Redesigning a nanobody against a Shewanella acyl carrier protein

The target is acyl carrier protein from an unclassified Shewanella: MTINDVTNFIIDYVRQHLEDDSQIIDENCNFVSTGYLDSFAILSLIMTLESQYEIKFAPSELAESELQVIGNLAQVVVNKIAGRD

The starting nanobody, numbered sequentially along its chain: QVQLQESGGGLVQPGGSLRLSCAASGSDFILDVMGWYRQDPGKGRELVALINTGGRIKYAGSVKGRFTISRDNAKNTVYLEMSSLKPEDTAVYYCNALRLNSGGLLDFFWGQGTQVTVSS

Predicted starting complex, target first:
């Protein structure tokens, strides 16, 4: 599982929540400050990532604003995948 | 200051049932999302169930069909009905909540935790 695979998974998730698919969504997107995901969709994304990649997020991580940026979240996911083995 | 208080934990035999409650105090507003996490000392923390003000619900696969989340918006209270309990459900269960504040930022809230032990 590469960083690009995880990044694209998250991009696709965010895009599913937009009415206008002309928006450019890349690894630098903050899905909170843009308003692209509401509160439920954000926690649902975390649950989806935990299930998809068999990983877990600590409460302290969920509070970190850096996880609101797609690329940063993807890197944390990749690191957790590598560490579980 | 928002405070979340869990109750309803305890010791129960396998196959048993428990009902957890979590009340939010110190809030003039309805919390957008409420839910439950659990922490097993050997396995880390897991999101268990989420519910928003409109009744959208998501469960972790490990509890789907056995646990039911609900909320009372007027009381800012979330409930978790747990049935068919198994030893692997043994954990500290934390209430959590989330709101979007006036600055467009997310406020995360966590409770103190309540112990659920499933053992004969």
């Amino acid at each position: 599982m590469t960083i690009n695979d995880v990044t694209n998974f998250i991009i696709d998730y965010v895009r599913q929540h937009l009415e206008d698919d002309s928006q450019i969504i890349d690894e630098n997107c903050n899905f909170v400050s843009t308003g692209y995901l509401d509160s439920f969709a954000i926690l649902s994304l975390i649950m989806t990532l935990e299930s998809q990649y068999e990983i877990k997020f600590a409460p302290s991580e969920l509070a970190e604003s850096e996880l609101q940026v797609i690329g940063n979240l993807a890197q944390v996911v990749v690191n957790k995948i590598a560490g579980r083995d | 200051q928002v405070q979340l208080q869990e109750s309803g934990g305890g010791l129960v035999q396998p196959g048993g049932s428990l009902r957890l409650s979590c009340a939010a105090s110190g809030s003039d507003f309805i919390l957008d999302v409420m839910g439950w996490y659990r922490q097993d000392p050997g396995k880390g923390r897991e999101l268990v169930a989420l519910i928003n003000t409109g009744g959208r619900i998501k469960y972790a696969g490990s509890v789907k069909g056995r646990f039911t989340i609900s909320r009372d918006n007027a009381k800012n209270t979330v409930y978790l009905e747990m049935s068919s309990l198994k030893p692997e459900d043994t954990a500290v269960y934390y209430c959590n909540a989330l709101r979007l504040n006036s600055g467009g930022l997310l406020d995360f809230f966590w409770g103190q935790g309540t112990q659920v032990t499933v053992s004969s």

All structures and effects here are model-based predictions, untested by experiment.

Round 1 makes the replacements R56Q and K58A in the binder's CDR2 and L98F in CDR3. R56 rests against target F40, K58 hydrogen-bonds to target S44 and T48, and L98 meets target S39 and L43. The predicted effect is positive, and this design becomes the reference. Q56 stays on F40, A58 gives up the hydrogen bonds, and F98 lies against L43. Elsewhere in CDR3, L106 loosens while L100, G104 and L105 gain contacts. Shedding charge beside a hydrophobic patch may help, but no replacement can be credited alone.

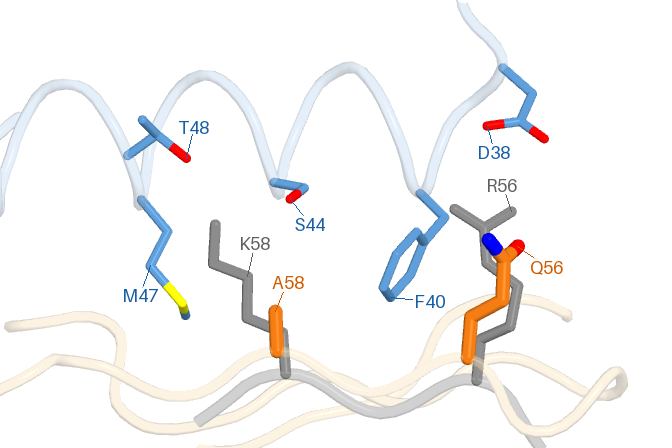
K58A and R56Q near target F40, S44, M47 and T48, with old side chains gray, new ones orange and target residues blue. Each close-up shows one of several predicted models, with close polar atoms joined by dashes; the text follows the consensus of the predictions, so the two can differ.

Round 2 tries L50F in CDR2, where leucine covers target F40, L43 and M47, and R99K in CDR3, where arginine has no lasting contact. The predicted effect is negative. F50 adds target S44, while K99 stays unengaged. The ring may be too bulky here, despite its extra contact.

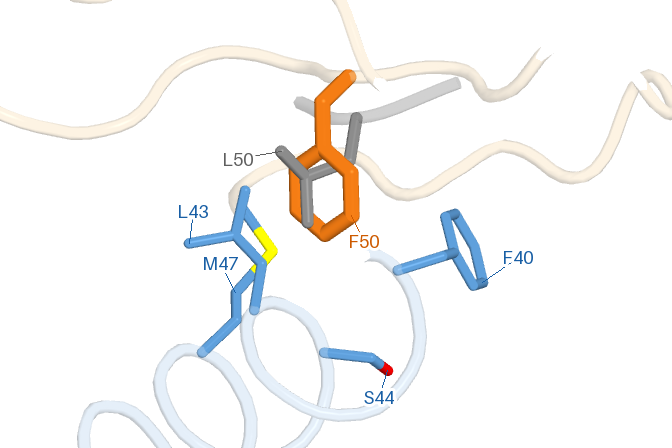
L50F with target F40, L43, S44 and M47.

Round 3 combines G104Y and L106R in CDR3. The backbone of G104 hydrogen-bonds to target Q68, and L106 only skims the surface around target I42, L43 and L62. A strongly negative effect is predicted. The hydrogen bond disappears, and R106 finds no stable partner. The loop may need glycine's flexibility, and a charge probably suits this nonpolar surface poorly.

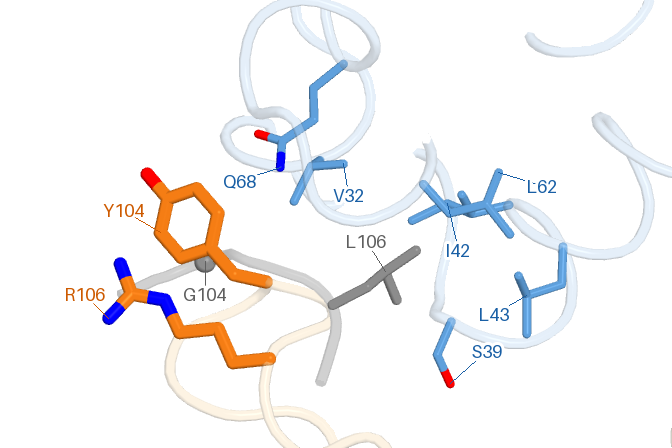
G104Y and L106R with target V32, I42, L62 and Q68.

Round 4 pairs I57L, at a CDR2 position grazing target F40, with L106I at the loosely seated CDR3 leucine. The predicted effect is neutral, so the reference stays. Both new side chains remain marginal, suggesting that swapping these isomers offers the target little.

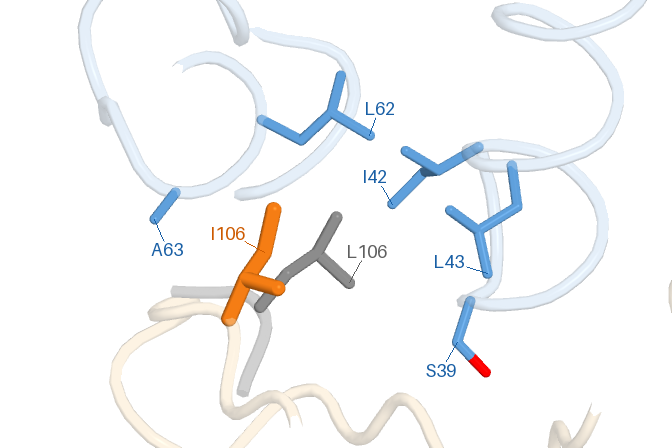
L106I with target I42, L43, L62 and A63.

Round 5 makes I57T and L106Y, again replacing side chains that only brush the target. This time the predicted effect is positive, and both enter the reference. T57 stays peripheral, but Y106 reaches target V32, I42, L62 and Q68. Its long ring plausibly fills space that leucine left open. A salt bridge also forms between binder E46 and target K56, though it appeared in round 4 without a net benefit.

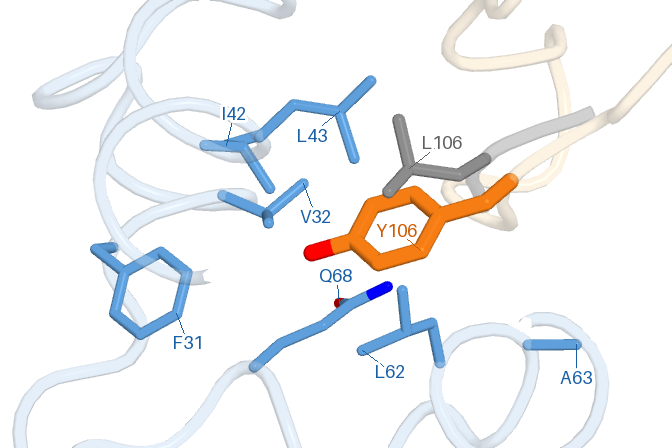
L106Y with target V32, I42, L62 and Q68.

Round 6 tests Y59W in CDR2, at the fringe of target M47, and F108Q in CDR3, where phenylalanine lies against target P59 and L62. The prediction is a negative effect. W59 remains marginal, while Q108 trades the ring's packing for a hydrogen bond to the backbone of target P59. That bond probably cannot repay the lost nonpolar contact.

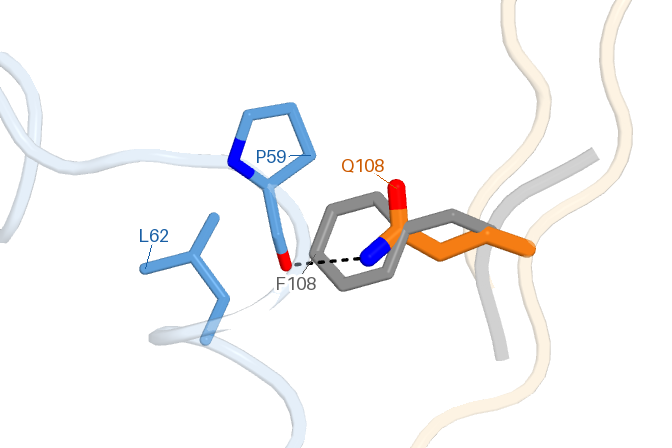
F108Q with target P59 and L62.

Round 7 introduces L50W, F98H and Y106M. The old residues cover the target's F40 and M47, its S39 and L43, and its V32, I42, L62 and Q68, respectively. The predicted effect is strongly negative. No reliable binding arrangement emerges, so the new contacts cannot be read. Crowding at 50, polarity at 98 and the missing ring at 106 could all contribute.

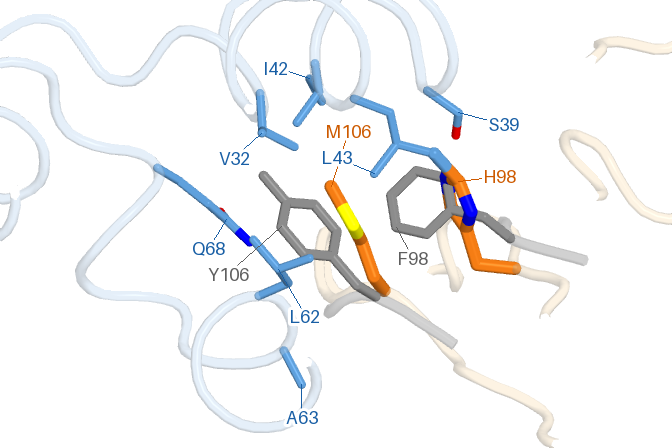
Y106M and F98H with target V32, S39, I42, L43 and L62.

Round 8 brings Q56L, R99S and F108Y. Q56 touches target F40, R99 is at the edge of target S39, and F108 meets target P59 and L62. The predicted effect is large and negative. Each new residue keeps the same partners, and only binder E46's packing against target K56 is lost. The contacts do not explain so large a setback.

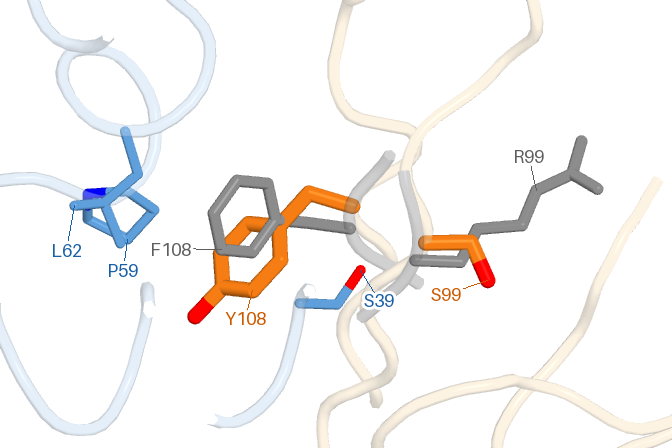
F108Y and R99S with target S39, P59 and L62.

Round 9 restores starting residues through A58K, F98L and Y106L. A58 sits lightly by target S44 and M47, F98 contacts target S39 and L43, and Y106 spans target V32 to Q68. The predicted effect is again strongly negative. K58 touches S44 and M47 without its original hydrogen bonds, L98 keeps the same partners, and L106 holds only I42. The smaller CDR3 side chains probably fill the interface less well.

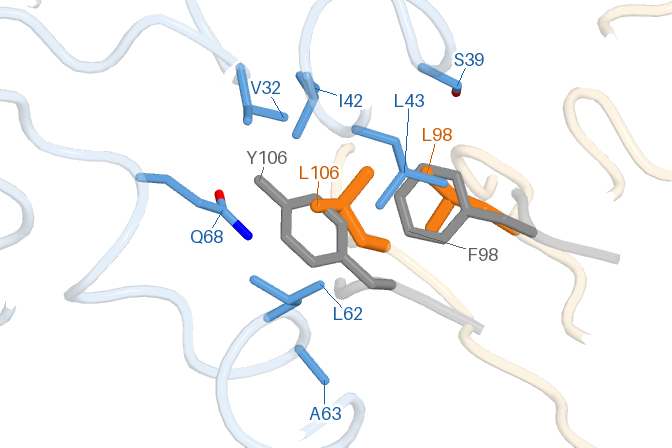
Y106L and F98L with target V32, S39, I42, L43 and L62.

Round 10 changes CDR2 with I51V and Y59L, whose old side chains just graze target F40 and M47, respectively. The predicted effect is neutral, and neither is kept. The new residues are equally peripheral, which suggests these positions contribute little directly.

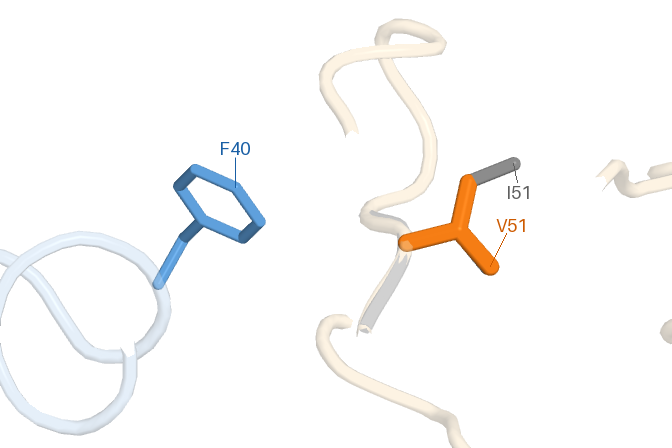
I51V beside target F40.

Round 11 applies T57I, A58K and Y106L. T57 and A58 lie at the margin of target F40, while Y106 is seated among target V32, I42, L62 and Q68. A negative effect is predicted. I57 stays marginal, K58 meets target S44 and M47, and L106 makes only glancing contact. The loss is milder than in round 9, hinting that retaining F98 helps, although position 57 also differs.

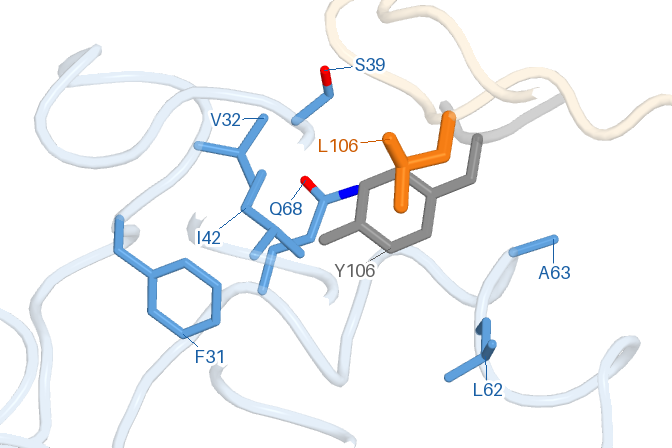
Y106L with target V32, I42, L62 and Q68.

Round 12 combines V33W in CDR1, where valine touches target S39 and F40, with F98D, where the ring touches target S39 and L43. The predicted effect is strongly negative, and the binder cannot be placed with confidence. Tryptophan may overfill a small space, and aspartate would put a charge against a hydrophobic side chain.

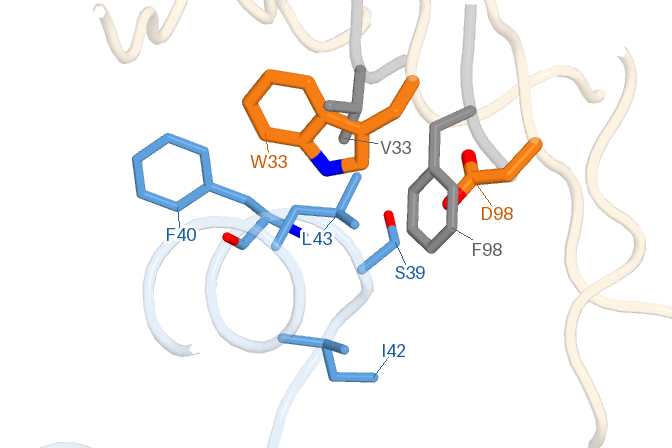
V33W and F98D with target S39, F40, I42 and L43.

Round 13 makes L100I and Y106E in CDR3. L100 leans on target V32, which Y106 also contacts along with target I42, L62 and Q68. The predicted effect is negative. I100 reaches target I42 and L43 and forms a backbone hydrogen bond to target S39. However, E106 disengages and binder G104 loses its bond to Q68. Exchanging the ring for a charge is the likelier cause.

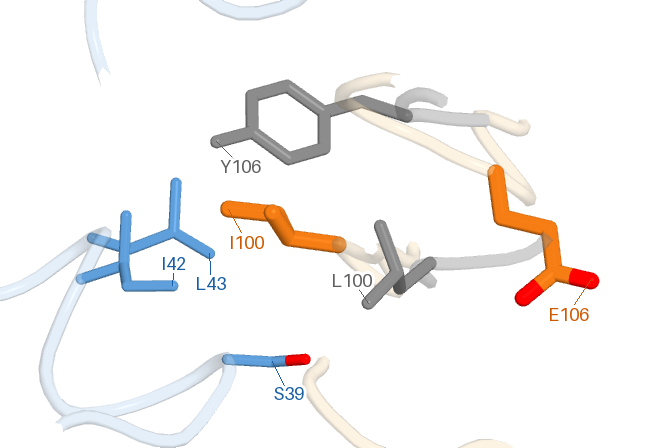
Y106E and L100I near target S39, I42 and L43, with the old binder laid onto the new pose.

Round 14 tries L50F, F98T and F108I. L50 and F98 share target L43, and F108 covers target P59 and L62. The prediction is a strongly negative effect. F50 again adds target S44, T98 hardly reaches its partners, and I108 shifts to target L62 and A63. Extra bulk in CDR2 apparently cannot offset removing the rings from CDR3.

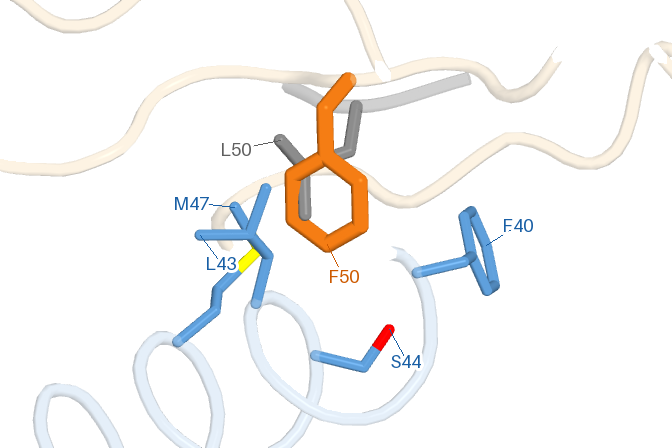
L50F with target F40, L43, S44 and M47.

Round 15 pairs T57L, at the edge of target F40, with F108L, at the ring spanning target P59 and L62. The predicted effect is negative. L57 stays marginal, L108 keeps only P59, and binder Y106 loses target V32. Since L57 was tolerated in round 4, the smaller side chain at 108 is the likelier cause.

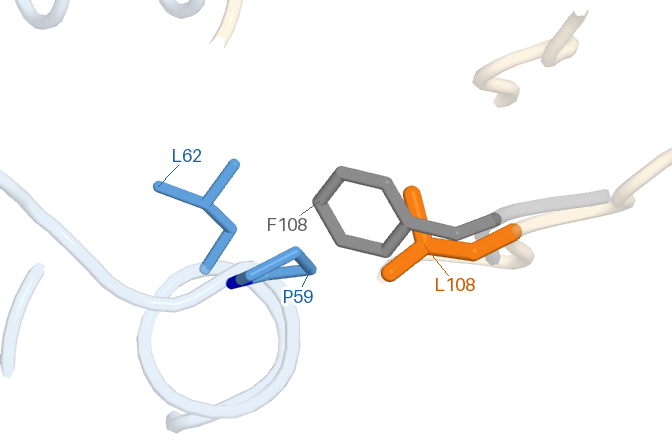
F108L with target P59 and L62.

Round 16 makes L50I and L100I, replacing the leucine on target F40, L43 and M47 and the one on target V32. The predicted effect is positive, and this design becomes the reference. I50 keeps the same partners, while I100 extends to target S39 and I42. Branching nearer the backbone may improve the fit without adding bulk, though the two contributions cannot be separated.

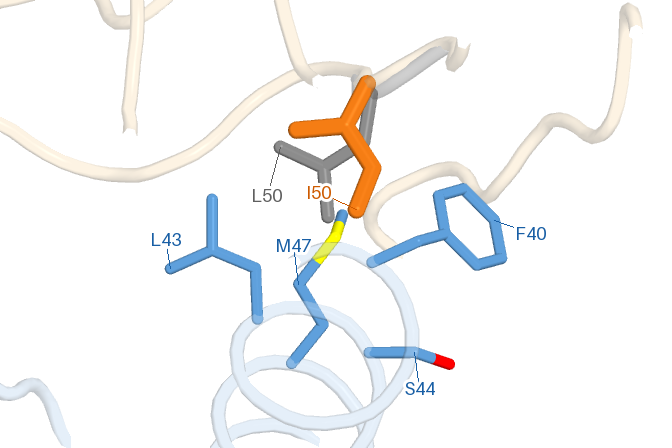
L50I with target F40, L43, S44 and M47.

Round 17 tests I51L, at a position skimming target F40, and F108V, where the ring still contacts target P59 and L62. The predicted effect is large and negative. L51 remains peripheral, V108 loses steady contact, and binder I100 lets go of target I42. Valine is probably too short to stand in for phenylalanine.

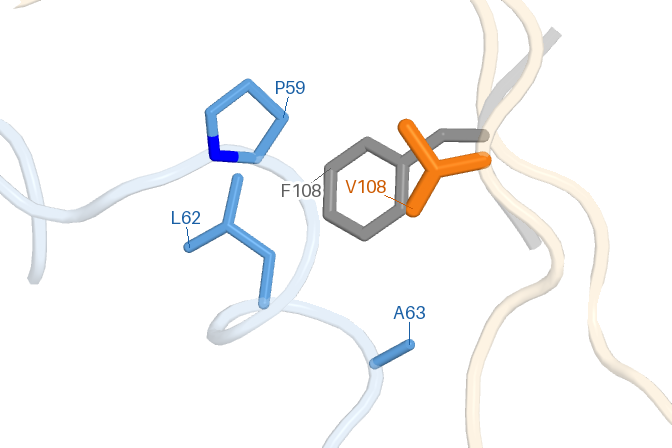
F108V with target P59, L62 and A63.

The best design is the one from round 16, carrying L50I, R56Q, I57T, K58A, L98F, L100I and L106Y, with a large predicted improvement over the start: QVQLQESGGGLVQPGGSLRLSCAASGSDFILDVMGWYRQDPGKGRELVAIINTGGQTAYAGSVKGRFTISRDNAKNTVYLEMSSLKPEDTAVYYCNAFRINSGGLYDFFWGQGTQVTVSS

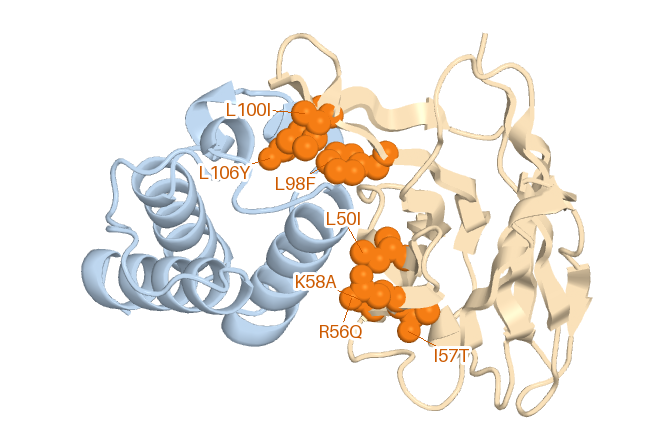
The final complex, with the target pale blue, the binder pale orange and the side chains that differ from the start as orange spheres.

The predictions favor a binder that covers this target's largely hydrophobic helical surface with well-fitted side chains. In CDR3, they favor aromatic rings: F98 against target L43, Y106 among target V32, I42, L62 and Q68, and F108 over target P59 and L62. Isoleucine suits position 100, and G104 preserves a backbone hydrogen bond to target Q68. Around target F40, L43 and M47, they favor modest aliphatic residues such as binder V33 and I50, with uncharged Q56 and A58 nearby. Binder positions 51, 57 and 59 appear more tolerant.

Because every round changes several residues, the warnings are inferences too. The predictions disfavor large rings at binder positions 33, 50 and 104, charges at 98 or 106, and smaller or more polar substitutes for the CDR3 aromatics.